Engineer: The target is a phage minor structural protein.

Target sequence: MNEMLIDLVENLVFPMLIPVLTGVCGWLLNGHRKEEERDRAVEAGLRTLLRAELLEIHARYVSLGSIPLAAMEEVERIYQAYHSLGGNGTGTKIYEEIKVLSTVG

Starting binder sequence: SKTDINIEILKELVKELDRLAELMMEYFKKGDKENYERVKKEYKKAVKETLKKVIEIILEANQ

Co-folded model of the target and the binder:
């Protein structure tokens, strides 16, 4: 009785479970990995676009030595999003150069 | 797939934007206005392409 049940598990149920579970796991891992790769690429794209906005503001105001208060508030919002998306390096340097400008208005 | 191709293009655009942003900051520090403006034109072009790819990938994900 116990040997018949063990034999069924080992020879029929267990061998069929492994291919099925392997296939489902493979399908889920492949789908999950592609979604994660896409999300990382979009995140990097958005981070870079935020840096582009900071660089545009830098180009507009840094040579003037001053920046409107509303634009500085926008810079702060843009940088916080940039940093939240893992931004560092050149984007932080751009932000720091804008932050030392005199605020007008 | 089409989405996989767009993801690879977006990755390359991000690398290009990183390079161009560093160049612009270097030329700005040097006072090299001619090269700064030259790189800025390429940078703006790459920004537009990057925005387009981000939008395309998001739209494909919602289909």
């Amino acid at each position: 009785m116990n040997e018949m049940l063990i034999d069924l598990v080992e020879n029929l149920v267990f061998p069929m479970l492994i291919p099925v579970l392997t296939g489902v796991c493979g399908w889920l891992l492949n789908g999950h990995r592609k979604e994660e790769e896409r999300d990382r690429a979009v995140e990097a794209g958005l981070r870079t676009l935020l840096r582009a906005e900071l660089l545009e503001i830098h180009a507009r105001y840094v040579s003037l030595g001053s920046i409107p208060l509303a634009a500085m508030e926008e810079v702060e919002r843009i940088y916080q999003a940039y940093h939240s998306l893992g931004g560092n390096g050149t984007g932080t340097k751009i932000y720091e150069e804008i932050k030392v400008l005199s605020t007008v208005g | 797939s089409k989405t996989d191709i767009n993801i690879e293009i977006l990755k390359e655009l991000v690398k290009e934007l990183d390079r161009l942003a560093e160049l612009m900051m270097e030329y700005f520090k040097k006072g090299d206005k001619e090269n700064y403006e030259r790189v800025k034109k390429e940078y703006k072009k790459a920004v537009k392409e990057t925005l387009k790819k981000v939008i395309e990938i998001i739209l494909e994900a919602n289909q």

Analyst: All structures and binding outcomes here are computed predictions, not laboratory measurements.

Engineer: Binder V47, on helix 2, rests against target A52. Does the V47K design outperform the starting binder?

Analyst: No, it is predicted to underperform, so the starting binder remains our template, the best design so far. K47 has no reliable placement. A long, charged side chain probably suits the small, nonpolar alanine surface less well than valine does.

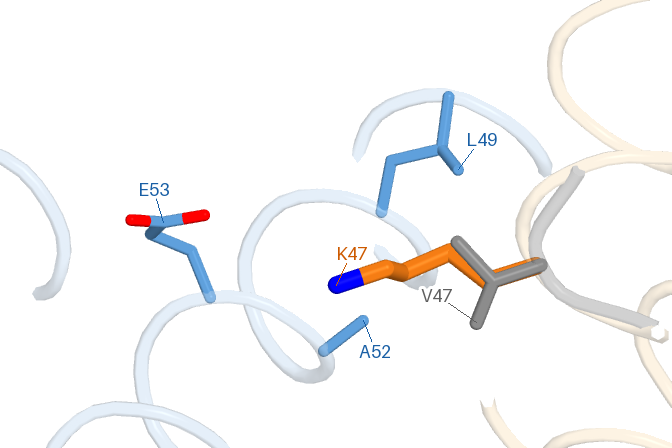
V47K overlaid on the template's pose, with the old side chain gray, the new one orange and target L49, A52 and E53 blue. Each close-up shows one of several predicted models, with close polar atoms joined by dashes; the text follows the consensus of the predictions, so the two can differ.

Engineer: On binder helix 1, D4 forms a salt bridge with target K34. True or false: D4Y strengthens binding.

Analyst: False; predicted binding gets weaker. The bound arrangement is uncertain, but tyrosine lacks the negative charge that pairs with lysine, which may account for the loss.

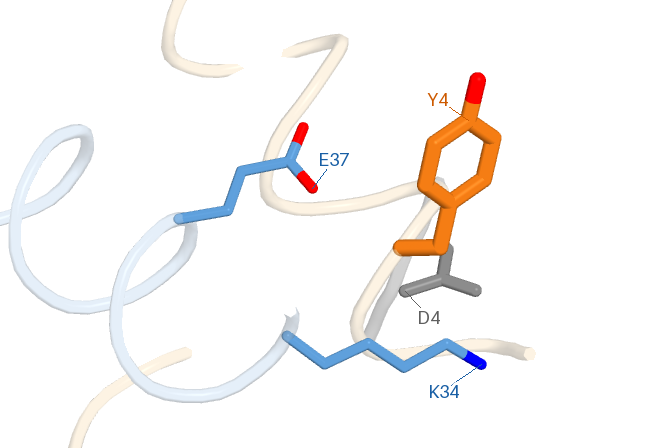
D4Y overlaid on the template's pose, near target K34 and E37.

Engineer: I only have budget for mutations that improve binding. Binder L17, on helix 1, touches target T48 and has a backbone hydrogen bond to target R51. Does L17Q qualify?

Analyst: It doesn't; modelled binding goes down. Glutamine's contacts cannot be assigned with confidence. Its polar amide is likely a poor substitute for leucine's hydrocarbon against the threonine.

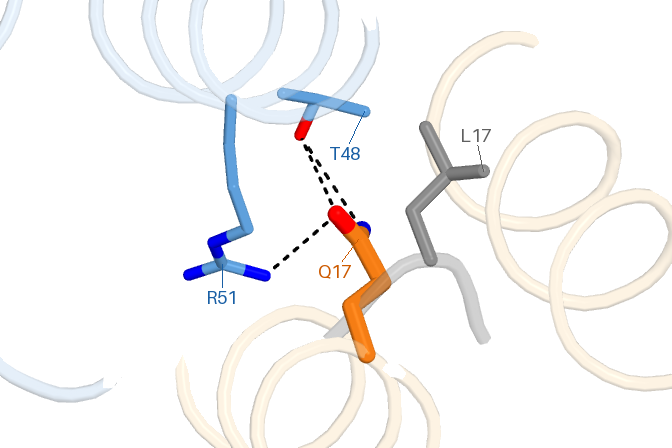
L17Q with target T48 and R51.

Engineer: Binder V14, on helix 1, sits against target A44. Does V14L help or hurt?

Analyst: It hurts, by prediction, and no dependable complex emerges. Both side chains are hydrophobic, so shape is the likelier issue: leucine reaches farther and may crowd a spot where the helices lie close.

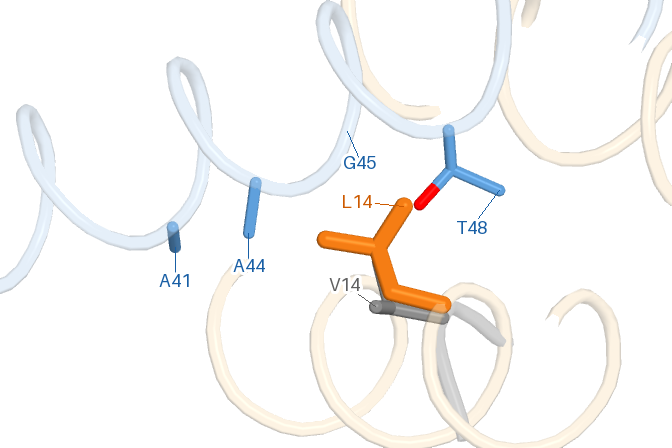
V14L overlaid on the template's pose, with target A41, A44, G45 and T48.

Engineer: Binder E22, on helix 1, only grazes target T90. Should I expect E22R to leave binding intact, or change it?

Analyst: Expect a change for the worse. Where the arginine settles is unclear, and the slight original contact doesn't explain the result. The charge reversal may matter, since this helix faces target R51 and K93.

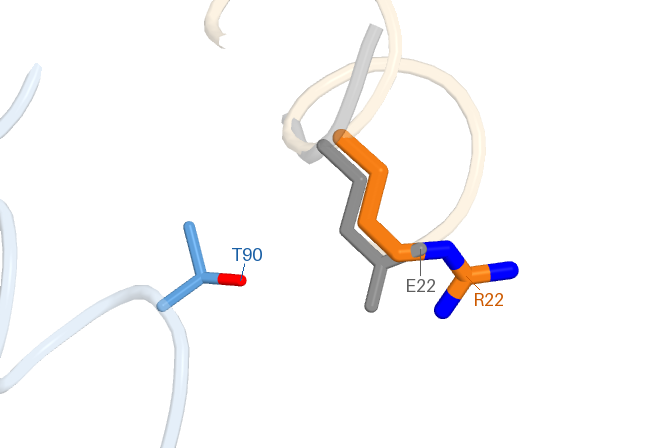
E22R overlaid on the template's pose, beside target T90.

Engineer: Binder K29, on helix 1, lies near another positive charge, target K93. What is your best estimate: does K29E strengthen, weaken or preserve binding?

Analyst: It strengthens predicted binding, and K29E enters the template. E29 forms a salt bridge with target K93, though it also lies near the negative target E97. Binder M25 gains contact with that lysine too. Relieving the repulsion between the lysines plausibly contributes.

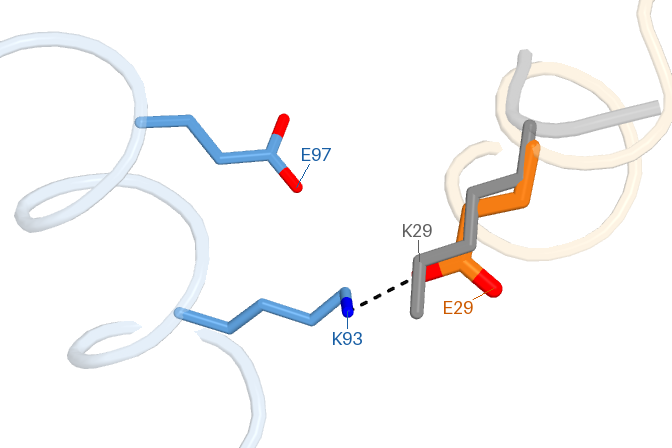
K29E with target K93 and E97.

Engineer: Binder I7, on helix 1, nestles against target E37 and R38. Does the I7W design outperform the new template?

Analyst: No, it is predicted to underperform by a wide margin. There is no trustworthy structure to inspect, but tryptophan's rigid rings may be too bulky for the space isoleucine fills.

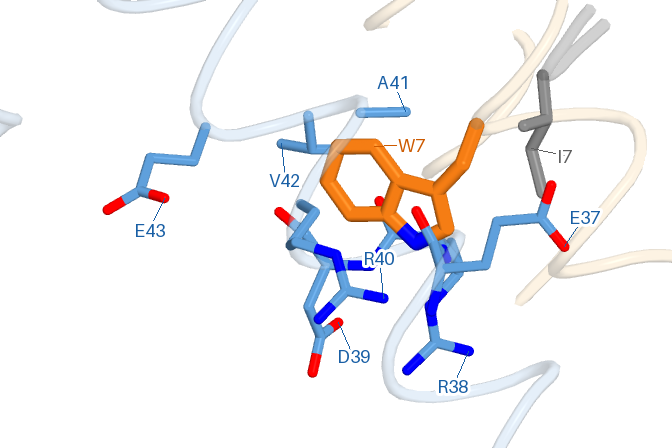
I7W overlaid on the template's pose, with target residues including E37, R38 and A41.

Engineer: Binder F28, on helix 1, lies against target H58 and V62. True or false: F28M strengthens binding.

Analyst: False; computed binding gets much weaker, and the pose is uncertain. Flexible methionine probably cannot replace the broad, flat surface that an aromatic ring offers the histidine and valine.

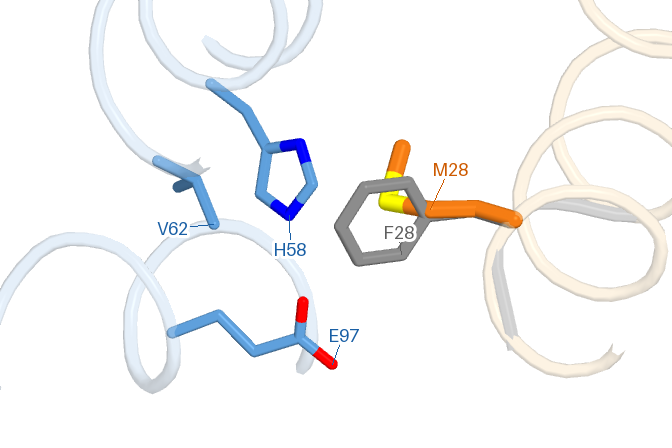
F28M overlaid on the template's pose, with target H58, V62 and E97.

Engineer: Back to binder I7 and its contacts with target E37 and R38. Does I7N earn a place in my budget?

Analyst: It doesn't; predicted binding falls sharply, with no reliable bound arrangement. Since both bulky tryptophan and small, polar asparagine fare badly, the position seems to want a medium-sized hydrophobic group against the carbon stems of those charged side chains.

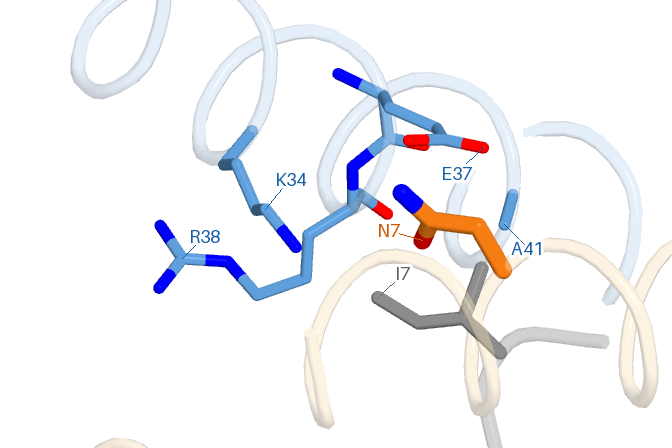
I7N overlaid on the template's pose, with target K34, E37, R38 and A41.

Engineer: Binder A21, on helix 1, touches target R51. Does A21D help or hurt?

Analyst: It hurts predicted binding. D21 keeps the contact and adds a salt bridge to that arginine, while binder M25 loses contact with target K93. Binder D18 already pairs with target R51, so another carboxylate may not repay the cost of shedding its water.

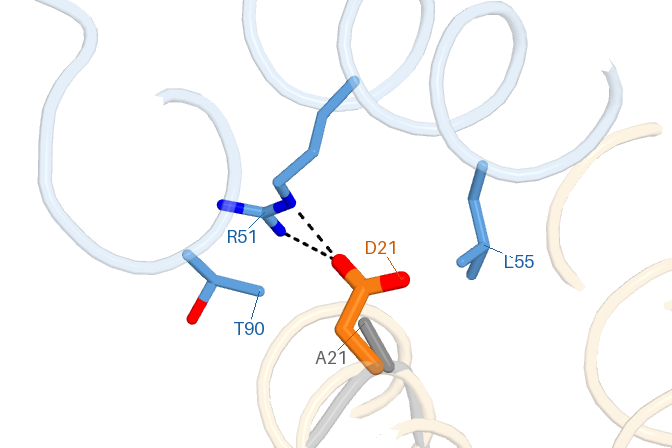
A21D with target R51, L55 and T90, the earlier binder overlaid on the new pose.

Engineer: Binder V54, on helix 2, sits over target G45. Should I expect V54I to leave binding intact, or change it?

Analyst: Expect a change for the better; V54I joins K29E in the template. I54 reaches target L46 and L49 as well as G45, and binder L10 gains contact with target V42. Glycine has no side chain, so it probably leaves a hollow that the extra carbon fills more fully.

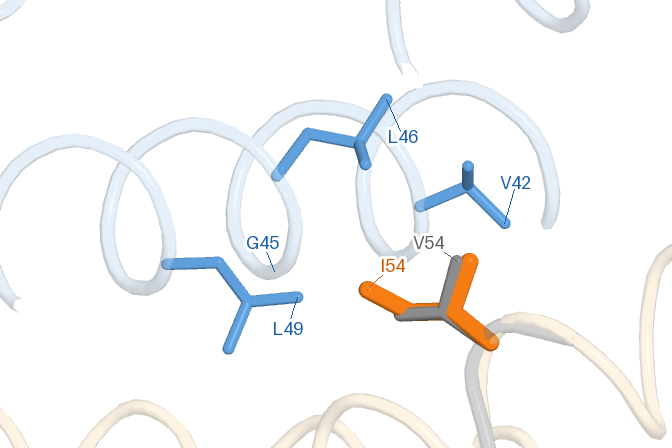
V54I with target V42, G45, L46 and L49, the earlier binder overlaid on the new pose.

Engineer: Binder E22 still just brushes target T90. By your estimate, does E22N strengthen, weaken or preserve binding?

Analyst: It greatly weakens modelled binding. N22 makes a hydrogen bond to target T90, and binder I58 meets target W27. However, binder V14, M25 and I54 lose contact with target T48, K93 and L46, respectively. Both arginine and asparagine remove a negative charge here, suggesting that the charge matters despite so little direct contact.

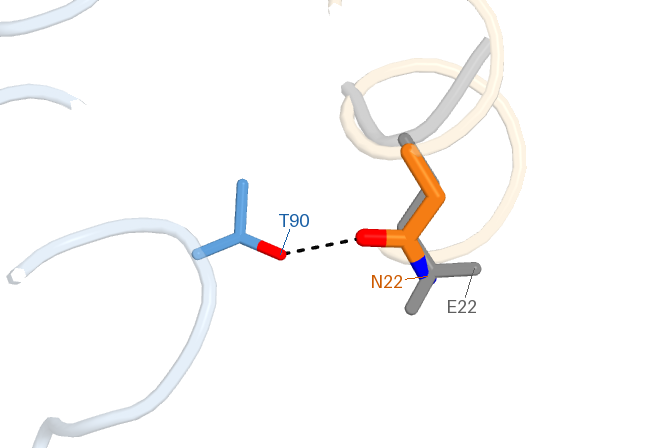
E22N with target T90.

Engineer: Binder Y43, on helix 2, leans on target A52 and L55. Does the Y43D design outperform the template?

Analyst: Yes, it is predicted to, so the template now carries K29E/Y43D/V54I. D43 hardly reaches either residue. Binder V47 shifts from target A52 to L49, which binder I54 no longer touches. These contacts don't readily explain the gain; perhaps removing the ring lets the helices settle more comfortably.

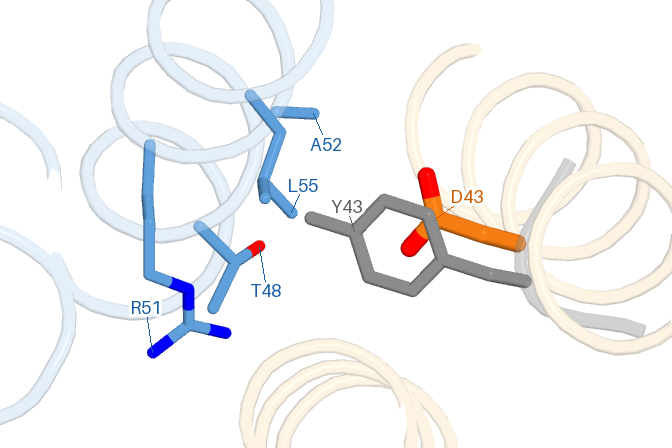
Y43D with target T48, R51, A52 and L55.

Engineer: Binder M24, on helix 1, contacts target L55. True or false: M24R strengthens binding.

Analyst: False; predicted binding is essentially unchanged, and the template keeps M24. Arginine preserves the contact and adds a salt bridge to target E56, but that glutamate now also lies near the negative binder D43. The attraction and repulsion may offset each other.

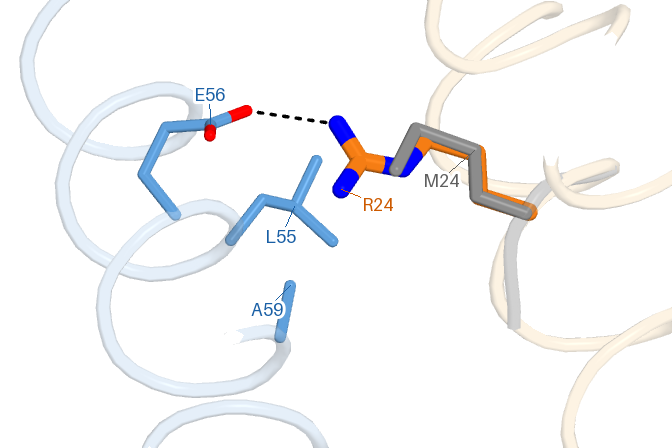
M24R with target L55, E56 and A59.

Engineer: Binder E29 pairs with target K93 while sitting near the like-charged target E97. If I pay only for improvements, does E29Q qualify?

Analyst: It doesn't; computed binding is flat, so E29 stays. Q29 only skims those two residues, and binder I54 regains target L49. Because neutral glutamine does about as well, the earlier gain probably owes more to removing the lysine than to forming a salt bridge.

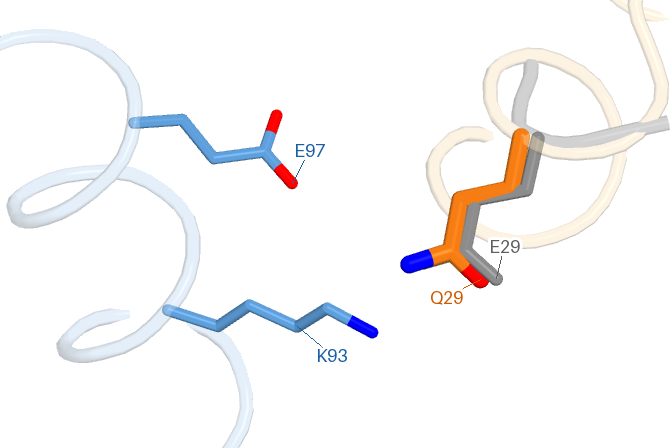
E29Q with target K93 and E97.

Engineer: Binder L10, on helix 1, fits against target A41 and V42. Does L10D help or hurt?

Analyst: It hurts badly in the prediction, leaving no convincing pose. Aspartate would give up leucine's hydrophobic contact and press a charge against a nonpolar patch, both likely to be costly.

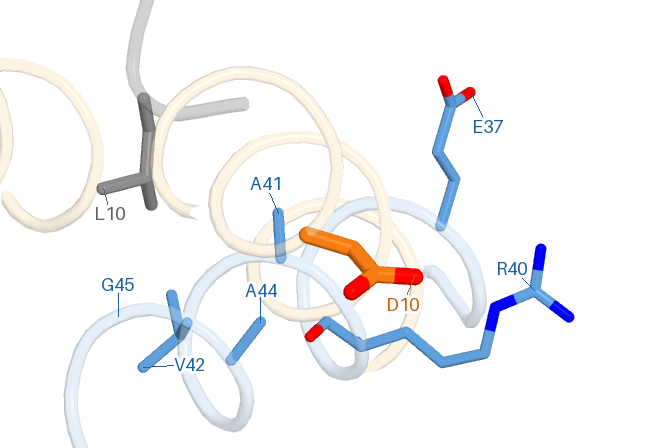
L10D overlaid on the template's pose, with target residues including E37, A41 and V42.

Engineer: Binder I57, on helix 2, rests on target R38. Should I expect I57Y to leave binding intact, or change it?

Analyst: Expect it to change for the worse. Y57 keeps that contact, reaches target V42 and hydrogen-bonds to target D39. Binder T3, K11 and I54 also pick up target R38, A41 and L49, respectively. Yet binder I7 loses target E37, and binder A61 loses target R38. The larger ring may shift the interface into a less favorable fit.

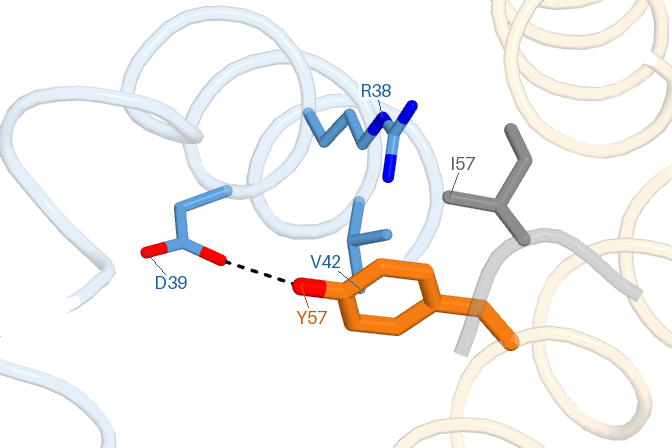
I57Y with target R38, D39 and V42.

Engineer: Which design comes out best overall?

Analyst: K29E/Y43D/V54I. It is predicted to bind far better than the starting binder, and its interface is modelled with confidence.

Final sequence: SKTDINIEILKELVKELDRLAELMMEYFEKGDKENYERVKKEDKKAVKETLKKIIEIILEANQ

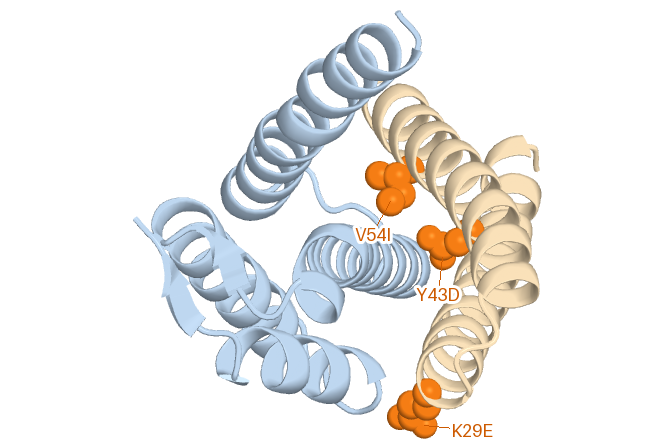
The whole final complex, with the target pale blue, the binder pale orange and the K29E/Y43D/V54I side chains as orange spheres.

Engineer: What does this target want from a binder?

Analyst: The predictions favor a closely fitted hydrophobic face on binder helix 1: I7 against target E37 and R38, L10 against A41 and V42, V14 against A44 and T48, L17 against T48, and aromatic F28 against H58 and V62. On helix 2, they favor isoleucine at 54 over target G45 and L46, valine over lysine at 47, and aspartate over tyrosine at 43, for reasons that remain unclear.

Around that face, binder K11 and D18 form salt bridges with target E37 and R51, though no mutation tests them. The predictions favor keeping binder D4 and E22 acidic, accept glutamate or glutamine at 29, and tolerate methionine or arginine at 24.

They disfavor extra bulk at binder positions 7, 14 and 57, polar or charged replacements like those tried at 7, 10, 17, 21 and 47, and a lysine facing target K93. A new salt bridge or hydrogen bond is not enough on its own to improve predicted binding; the side chain also has to suit the surrounding shape and charge.